Biochemist: The target is a pentatricopeptide repeat-containing protein from malvids: MTSSRPLHYMAKHTCLLHQLLPLMLKDVPFDAKLAASTTTTTTHNPFTVESVSNVLKSIPRFFFSSPRSISCQNGFRHRTPLKQRNLNKESFNIRNNLLLLGPAAYRDPHKVTLGLKKAIEFYHWVESFFGFDHTELTCREMAIVFAKGNNRKGLWDFLKQMSTRPNSQLVTTSTVTCSIKVLGEQGLANEALATFYRMKQFYCKPDVYAYNVVINALCY

The starting design is a 66-residue minibinder: MKLTRKEKKKKLQKLKNRLAKLYAEKDSSSPSNSEIKKLVKLIKKLSPDQSKLLSKFVKKVEKIYK

How does it sit?

Structural biologist: Every structure and binding effect here comes from computation rather than experiment. Binder helix 1 lies along target Tyr211, Ile215 and Asn216. From helix 3, Phe57 reaches into a hydrophobic patch including target Leu193, Phe196, Val214 and Leu218. All residues we mention numbered above 66 are the target's, and the rest are the binder's.

Biochemist: Loop residue Asp27 forms a salt bridge with target Lys205. Is Asp27Glu bad news for binding?

Structural biologist: Yes, predicted binding suffers badly, and no reliable pose emerges. The charge is unchanged, so the extra length may be the trouble.

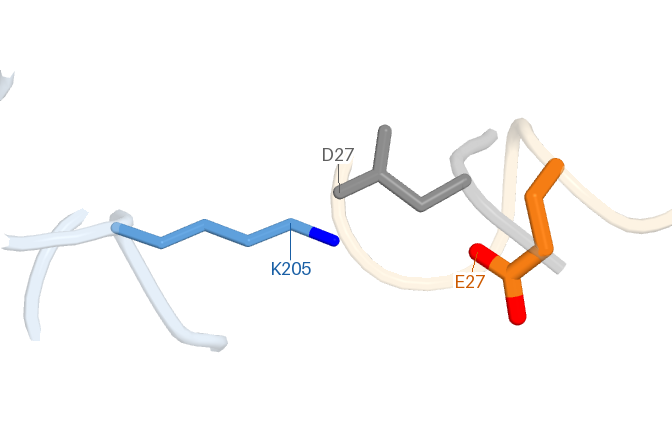
Asp27Glu overlaid on the parent pose, with the old side chain gray, the new one orange and target Lys205 blue. In every panel, a dashed line is a polar contact in that particular model; some don't hold up in repeat predictions, and the text doesn't count them.

Biochemist: In helix 3, Leu53 touches target Leu218, while Leu54 has no steady partner. If we make Leu53Lys/Leu54Gly, do we lose affinity?

Structural biologist: Yes, predicted affinity falls sharply, and the placement becomes uncertain. Lysine puts charge against a nonpolar surface and glycine can loosen a helix; either could be responsible.

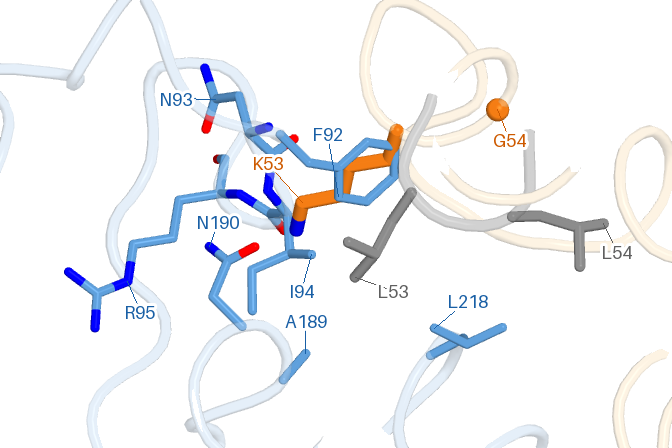
Leu53Lys/Leu54Gly overlaid on the parent pose, near target Ala189, Asn190 and Leu218.

Biochemist: Lys16 in helix 1 lies against target Ile215, Asn216 and Cys219, and Phe57 fills that patch. Is binding better or worse after Lys16Arg/Phe57Asn?

Structural biologist: Far worse, the prediction says, with no dependable pose. I suspect small, polar asparagine cannot replace the ring, though arginine may contribute.

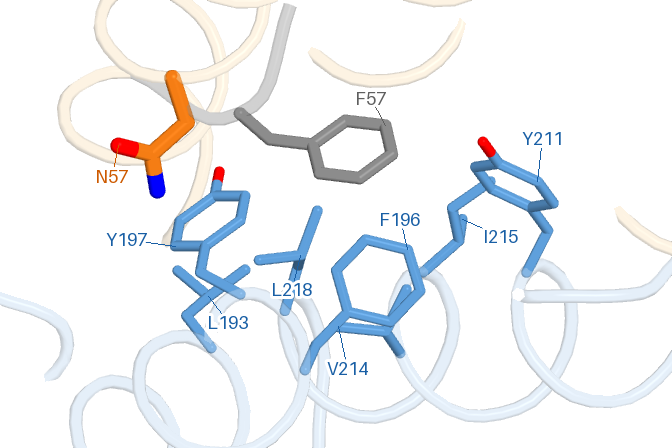
Phe57Asn overlaid on the parent pose, among target Leu193, Phe196, Tyr211 and Leu218.

Biochemist: Leu19 in helix 1 meets target Ile215. Is Leu19Val/Leu54Val bad news?

Structural biologist: Yes, modelled binding suffers greatly, and the binder finds no clear position. Valine is shorter and less comfortable in helices, which might matter at either site.

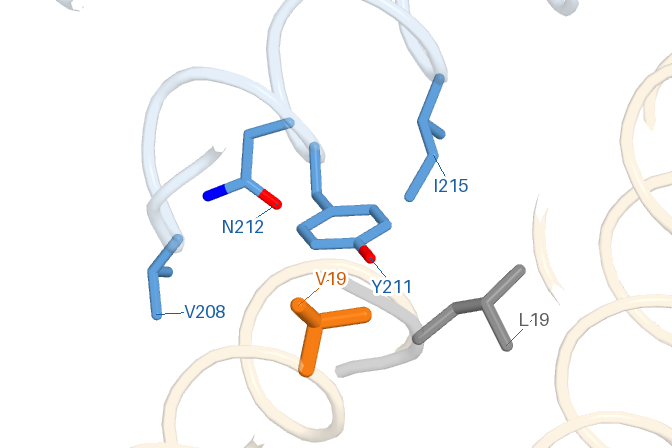
Leu19Val with target Tyr211, Asn212 and Ile215.

Biochemist: If we make Asp27Trp/Leu54Met, replacing the Lys205 partner and the unengaged leucine, do we lose affinity?

Structural biologist: No, predicted affinity is about level, so the parent sequence stays. Trp27 has no steady partner, Met54 touches target Leu218 in place of Leu53, and binder Tyr65 trades Tyr211 for Phe196 and Pro206. Gains and losses may cancel.

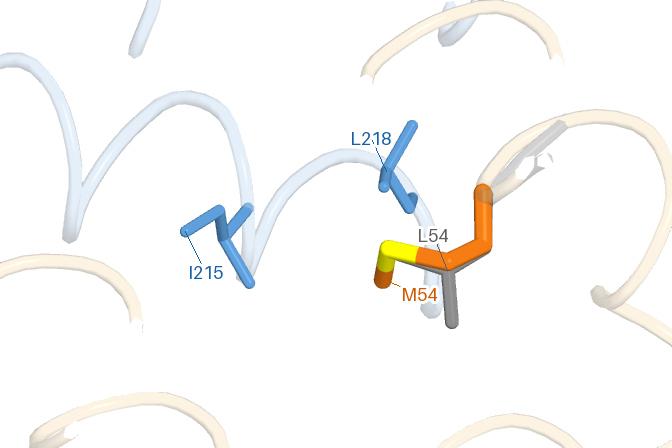
Leu54Met with target Ile215 and Leu218.

Biochemist: Would it bind better or worse after Leu54Met alone?

Structural biologist: Far better, as computed, and this becomes the parent sequence. Met54 only grazes target Ile215, Leu218 and Cys219, but Tyr65 swaps its Tyr211 hydrogen bond for bonds to the backbone of Phe196 and Tyr197. Flexible methionine may let helix 3 settle differently. Evidently Asp27Trp offsets that benefit in the previous variant.

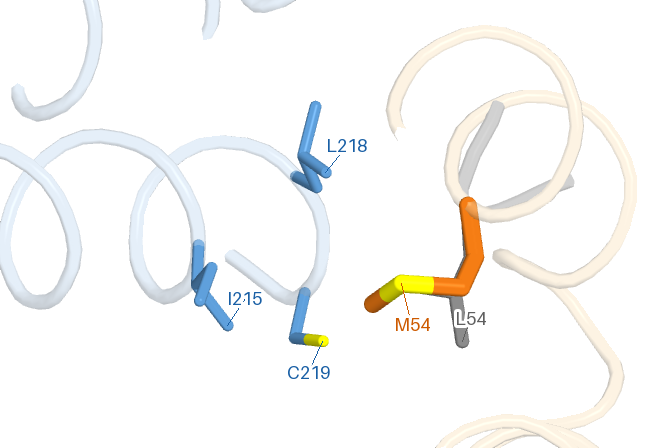
Leu54Met with target Ile215, Leu218 and Cys219.

Biochemist: Tyr65 now bonds to the target backbone around Phe196 and Lys200, and Asn17 in helix 1 brushes Asn212. Is Asn17Gly/Tyr65Phe bad news?

Structural biologist: Yes, predicted binding drops steeply. Phe65 still contacts Phe196 and Pro206 but lacks the hydroxyl, and the backbone bonds vanish. That is a plausible cause, although Gly17 could also weaken helix 1, where Lys16 loses its bond to Asn216.

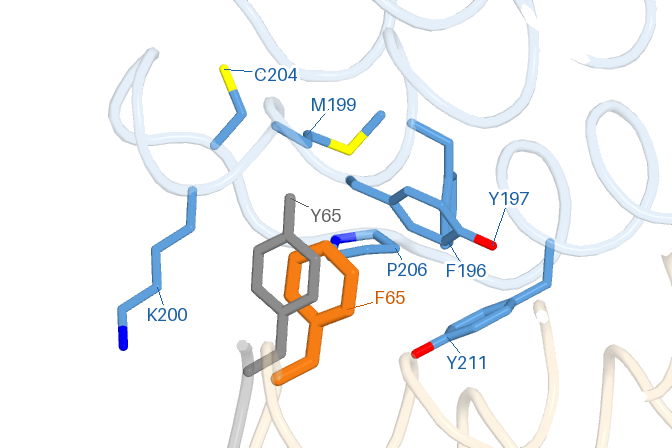
Tyr65Phe with target Phe196, Tyr197, Met199, Lys200 and Pro206.

Biochemist: Tyr23 in helix 1 rests against target Tyr211. Do we lose affinity with Tyr23Phe?

Structural biologist: Yes, computed affinity falls. The ring contact survives, while the Gln13 bond to Asn216 and the Tyr65 bond to Tyr197 go and other contacts form. Nothing local explains the loss.

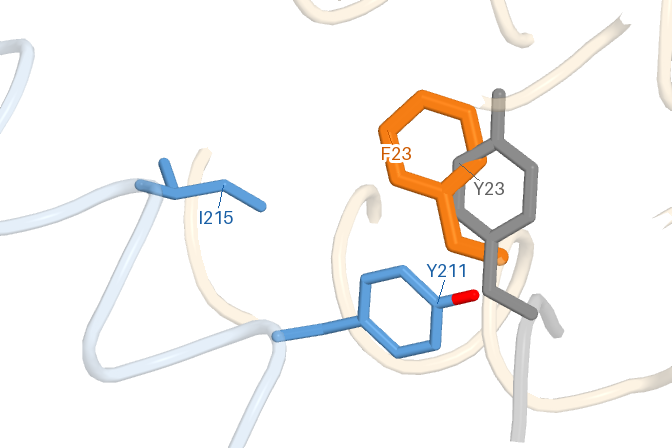
Tyr23Phe with target Tyr211 and Ile215.

Biochemist: Ala24 in helix 1 touches target Asp207, Val208 and Tyr211; loop residue Gln50 touches Leu218 and Cys219. Better or worse after Ala24Gly/Gln50Asn?

Structural biologist: Better, by prediction, and both mutations join the parent sequence. Gly24 only skims the target, Asn50 hydrogen-bonds to the Leu218 backbone, and Asn17 bonds to Asn212. Smaller side chains may allow a closer fit, but I cannot separate their contributions.

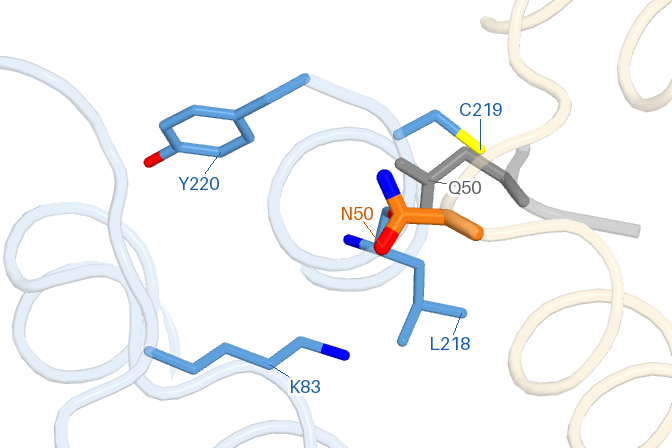
Gln50Asn with target Leu218, Cys219 and Tyr220.

Biochemist: Gln13 in helix 1 hydrogen-bonds to target Asn216, and Lys56 in helix 3 leans on Leu193. Is Gln13Glu/Lys56Glu bad news?

Structural biologist: No, good news: predicted binding rises, and both are carried forward. The glutamates hardly touch the target, but binder Leu12 and Ser47 now engage Cys219, while Lys16 loses its bond to that backbone. The benefit may be indirect, perhaps from easing repulsion in a lysine-rich binder.

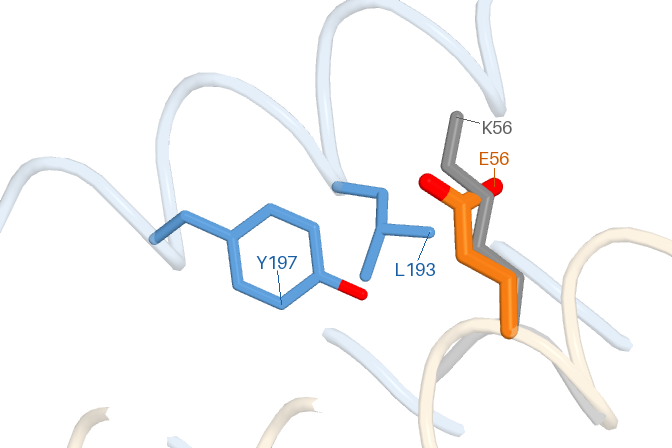
Lys56Glu with target Leu193 and Tyr197.

Biochemist: Loop residue Ser47 hydrogen-bonds to the backbone of target Cys219. If we make Ser47His, do we lose affinity?

Structural biologist: Yes, a great deal in the model. His47 still touches Cys219 but bonds to the Tyr220 backbone instead, and Tyr65 loses its packing against Tyr197. The bulkier ring probably disturbs the seating.

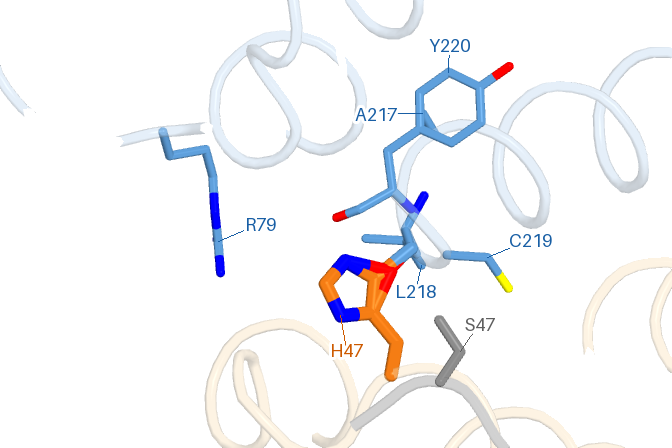
Ser47His with target Leu218, Cys219 and Tyr220.

Biochemist: Lys16 hydrogen-bonds to target Asn216, and Ile64 in helix 3 contacts Tyr197. Better or worse after Lys16Leu/Ile64Leu?

Structural biologist: Much worse, as predicted, without a trustworthy pose. Leucine cannot make lysine's side-chain hydrogen bond, though the altered shape at position 64 might also matter.

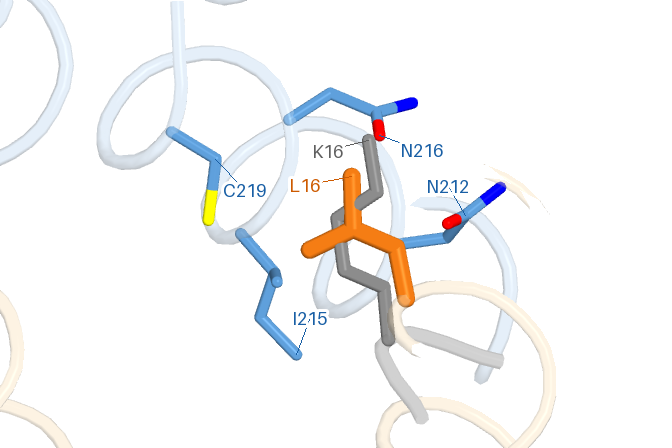
Lys16Leu with target Ile215, Asn216 and Cys219.

Biochemist: Loop residue Lys26 has no steady partner, while Ser47 holds Cys219. Is Lys26Glu/Ser47His bad news?

Structural biologist: Yes, expected binding suffers heavily, and the pose is unresolved. Histidine is already damaging alone, so this says little about Glu26.

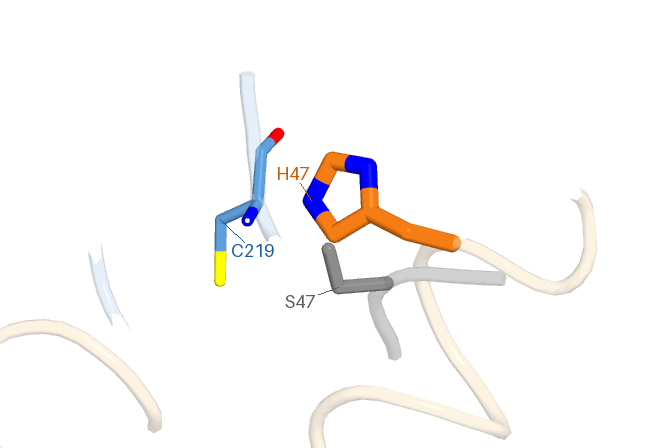
Ser47His with target Cys219.

Biochemist: Loop residue Ser28 makes no lasting contact, and Lys60 in helix 3 lies on target Tyr197. Does Ser28Lys/Lys60Phe cost affinity?

Structural biologist: No, predicted affinity holds, and the parent sequence stays. Lys28 remains unengaged and Phe60 touches Phe196 and Tyr197, but Tyr65 loses its bonds to them and Ile64 leaves Tyr197. It looks like an even trade.

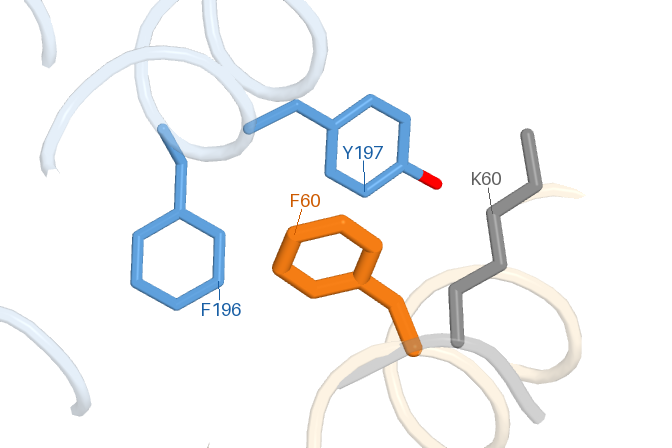
Lys60Phe with target Phe196 and Tyr197.

Biochemist: In helix 1, Leu19 meets target Ile215 and Lys21 grazes Val208. Better or worse after Leu19Phe/Lys21Glu?

Structural biologist: Far worse in the calculation, with no convincing placement. Position 19 may need leucine's shape, since the valine variant also fares poorly, but both include another mutation.

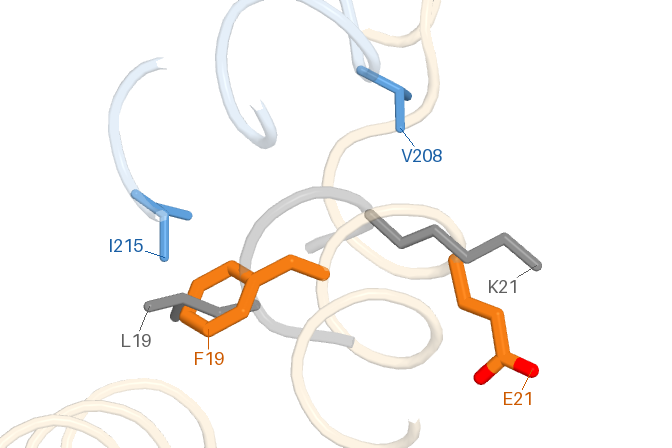
Leu19Phe/Lys21Glu overlaid on the parent pose, near target Val208 and Ile215.

Biochemist: Asn50 bonds to the backbone of target Leu218, and Lys60 rests on Tyr197. Is Asn50His/Lys60Gln bad news?

Structural biologist: No, the predicted news is neutral, and neither mutation is kept. His50 loses the bond but contacts Ala189 and Leu218, which may compensate, while Gln60 still touches Tyr197.

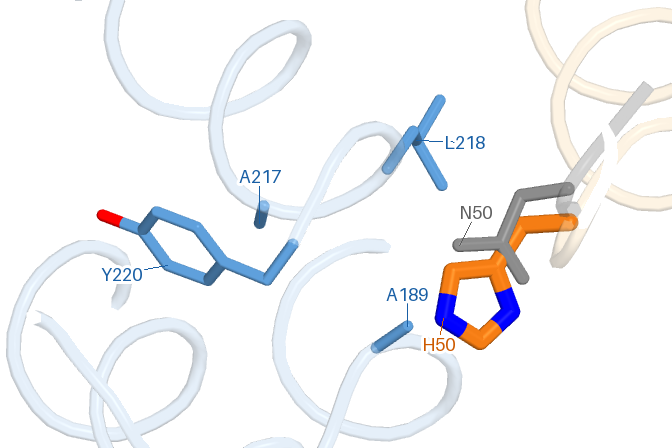
Asn50His with target Ala189 and Leu218.

Biochemist: Which design comes out best overall?

Structural biologist: The one carrying Gln13Glu/Ala24Gly/Gln50Asn/Leu54Met/Lys56Glu. It is predicted to bind far better than the start, with a confidently modelled interface.

Its sequence is: MKLTRKEKKKKLEKLKNRLAKLYGEKDSSSPSNSEIKKLVKLIKKLSPDNSKLMSEFVKKVEKIYK

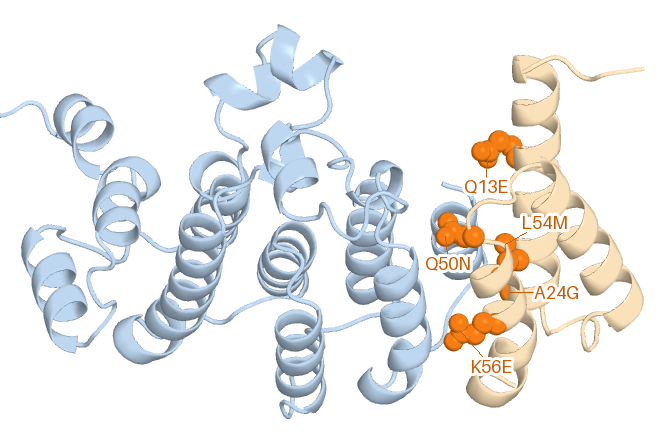
The final complex, with the target pale blue, the binder pale orange and side chains that differ from the start as orange spheres.

Biochemist: So what does this target want from a binder?

Structural biologist: The predictions favor a hydrophobic center edged with hydrogen bonds. On helix 3, that means aromatic Phe57 in the target's nonpolar patch, flexible Met54 beside Leu218, and Tyr65 bonding to the backbone around Phe196. On helix 1, they favor Lys16 reaching Asn216, Leu19 against Ile215, and tyrosine over phenylalanine at 23. The loops suit short polar residues: Asp27, Ser47 and Asn50, although 50 and 60 tolerate some change.

They argue against larger residues at 27 and histidine at 47. Less certainly, because those mutations come in pairs, they also disfavor replacing Lys16, Leu19, Phe57 or Tyr65, adding charge at 53, or putting glycine or valine at 54.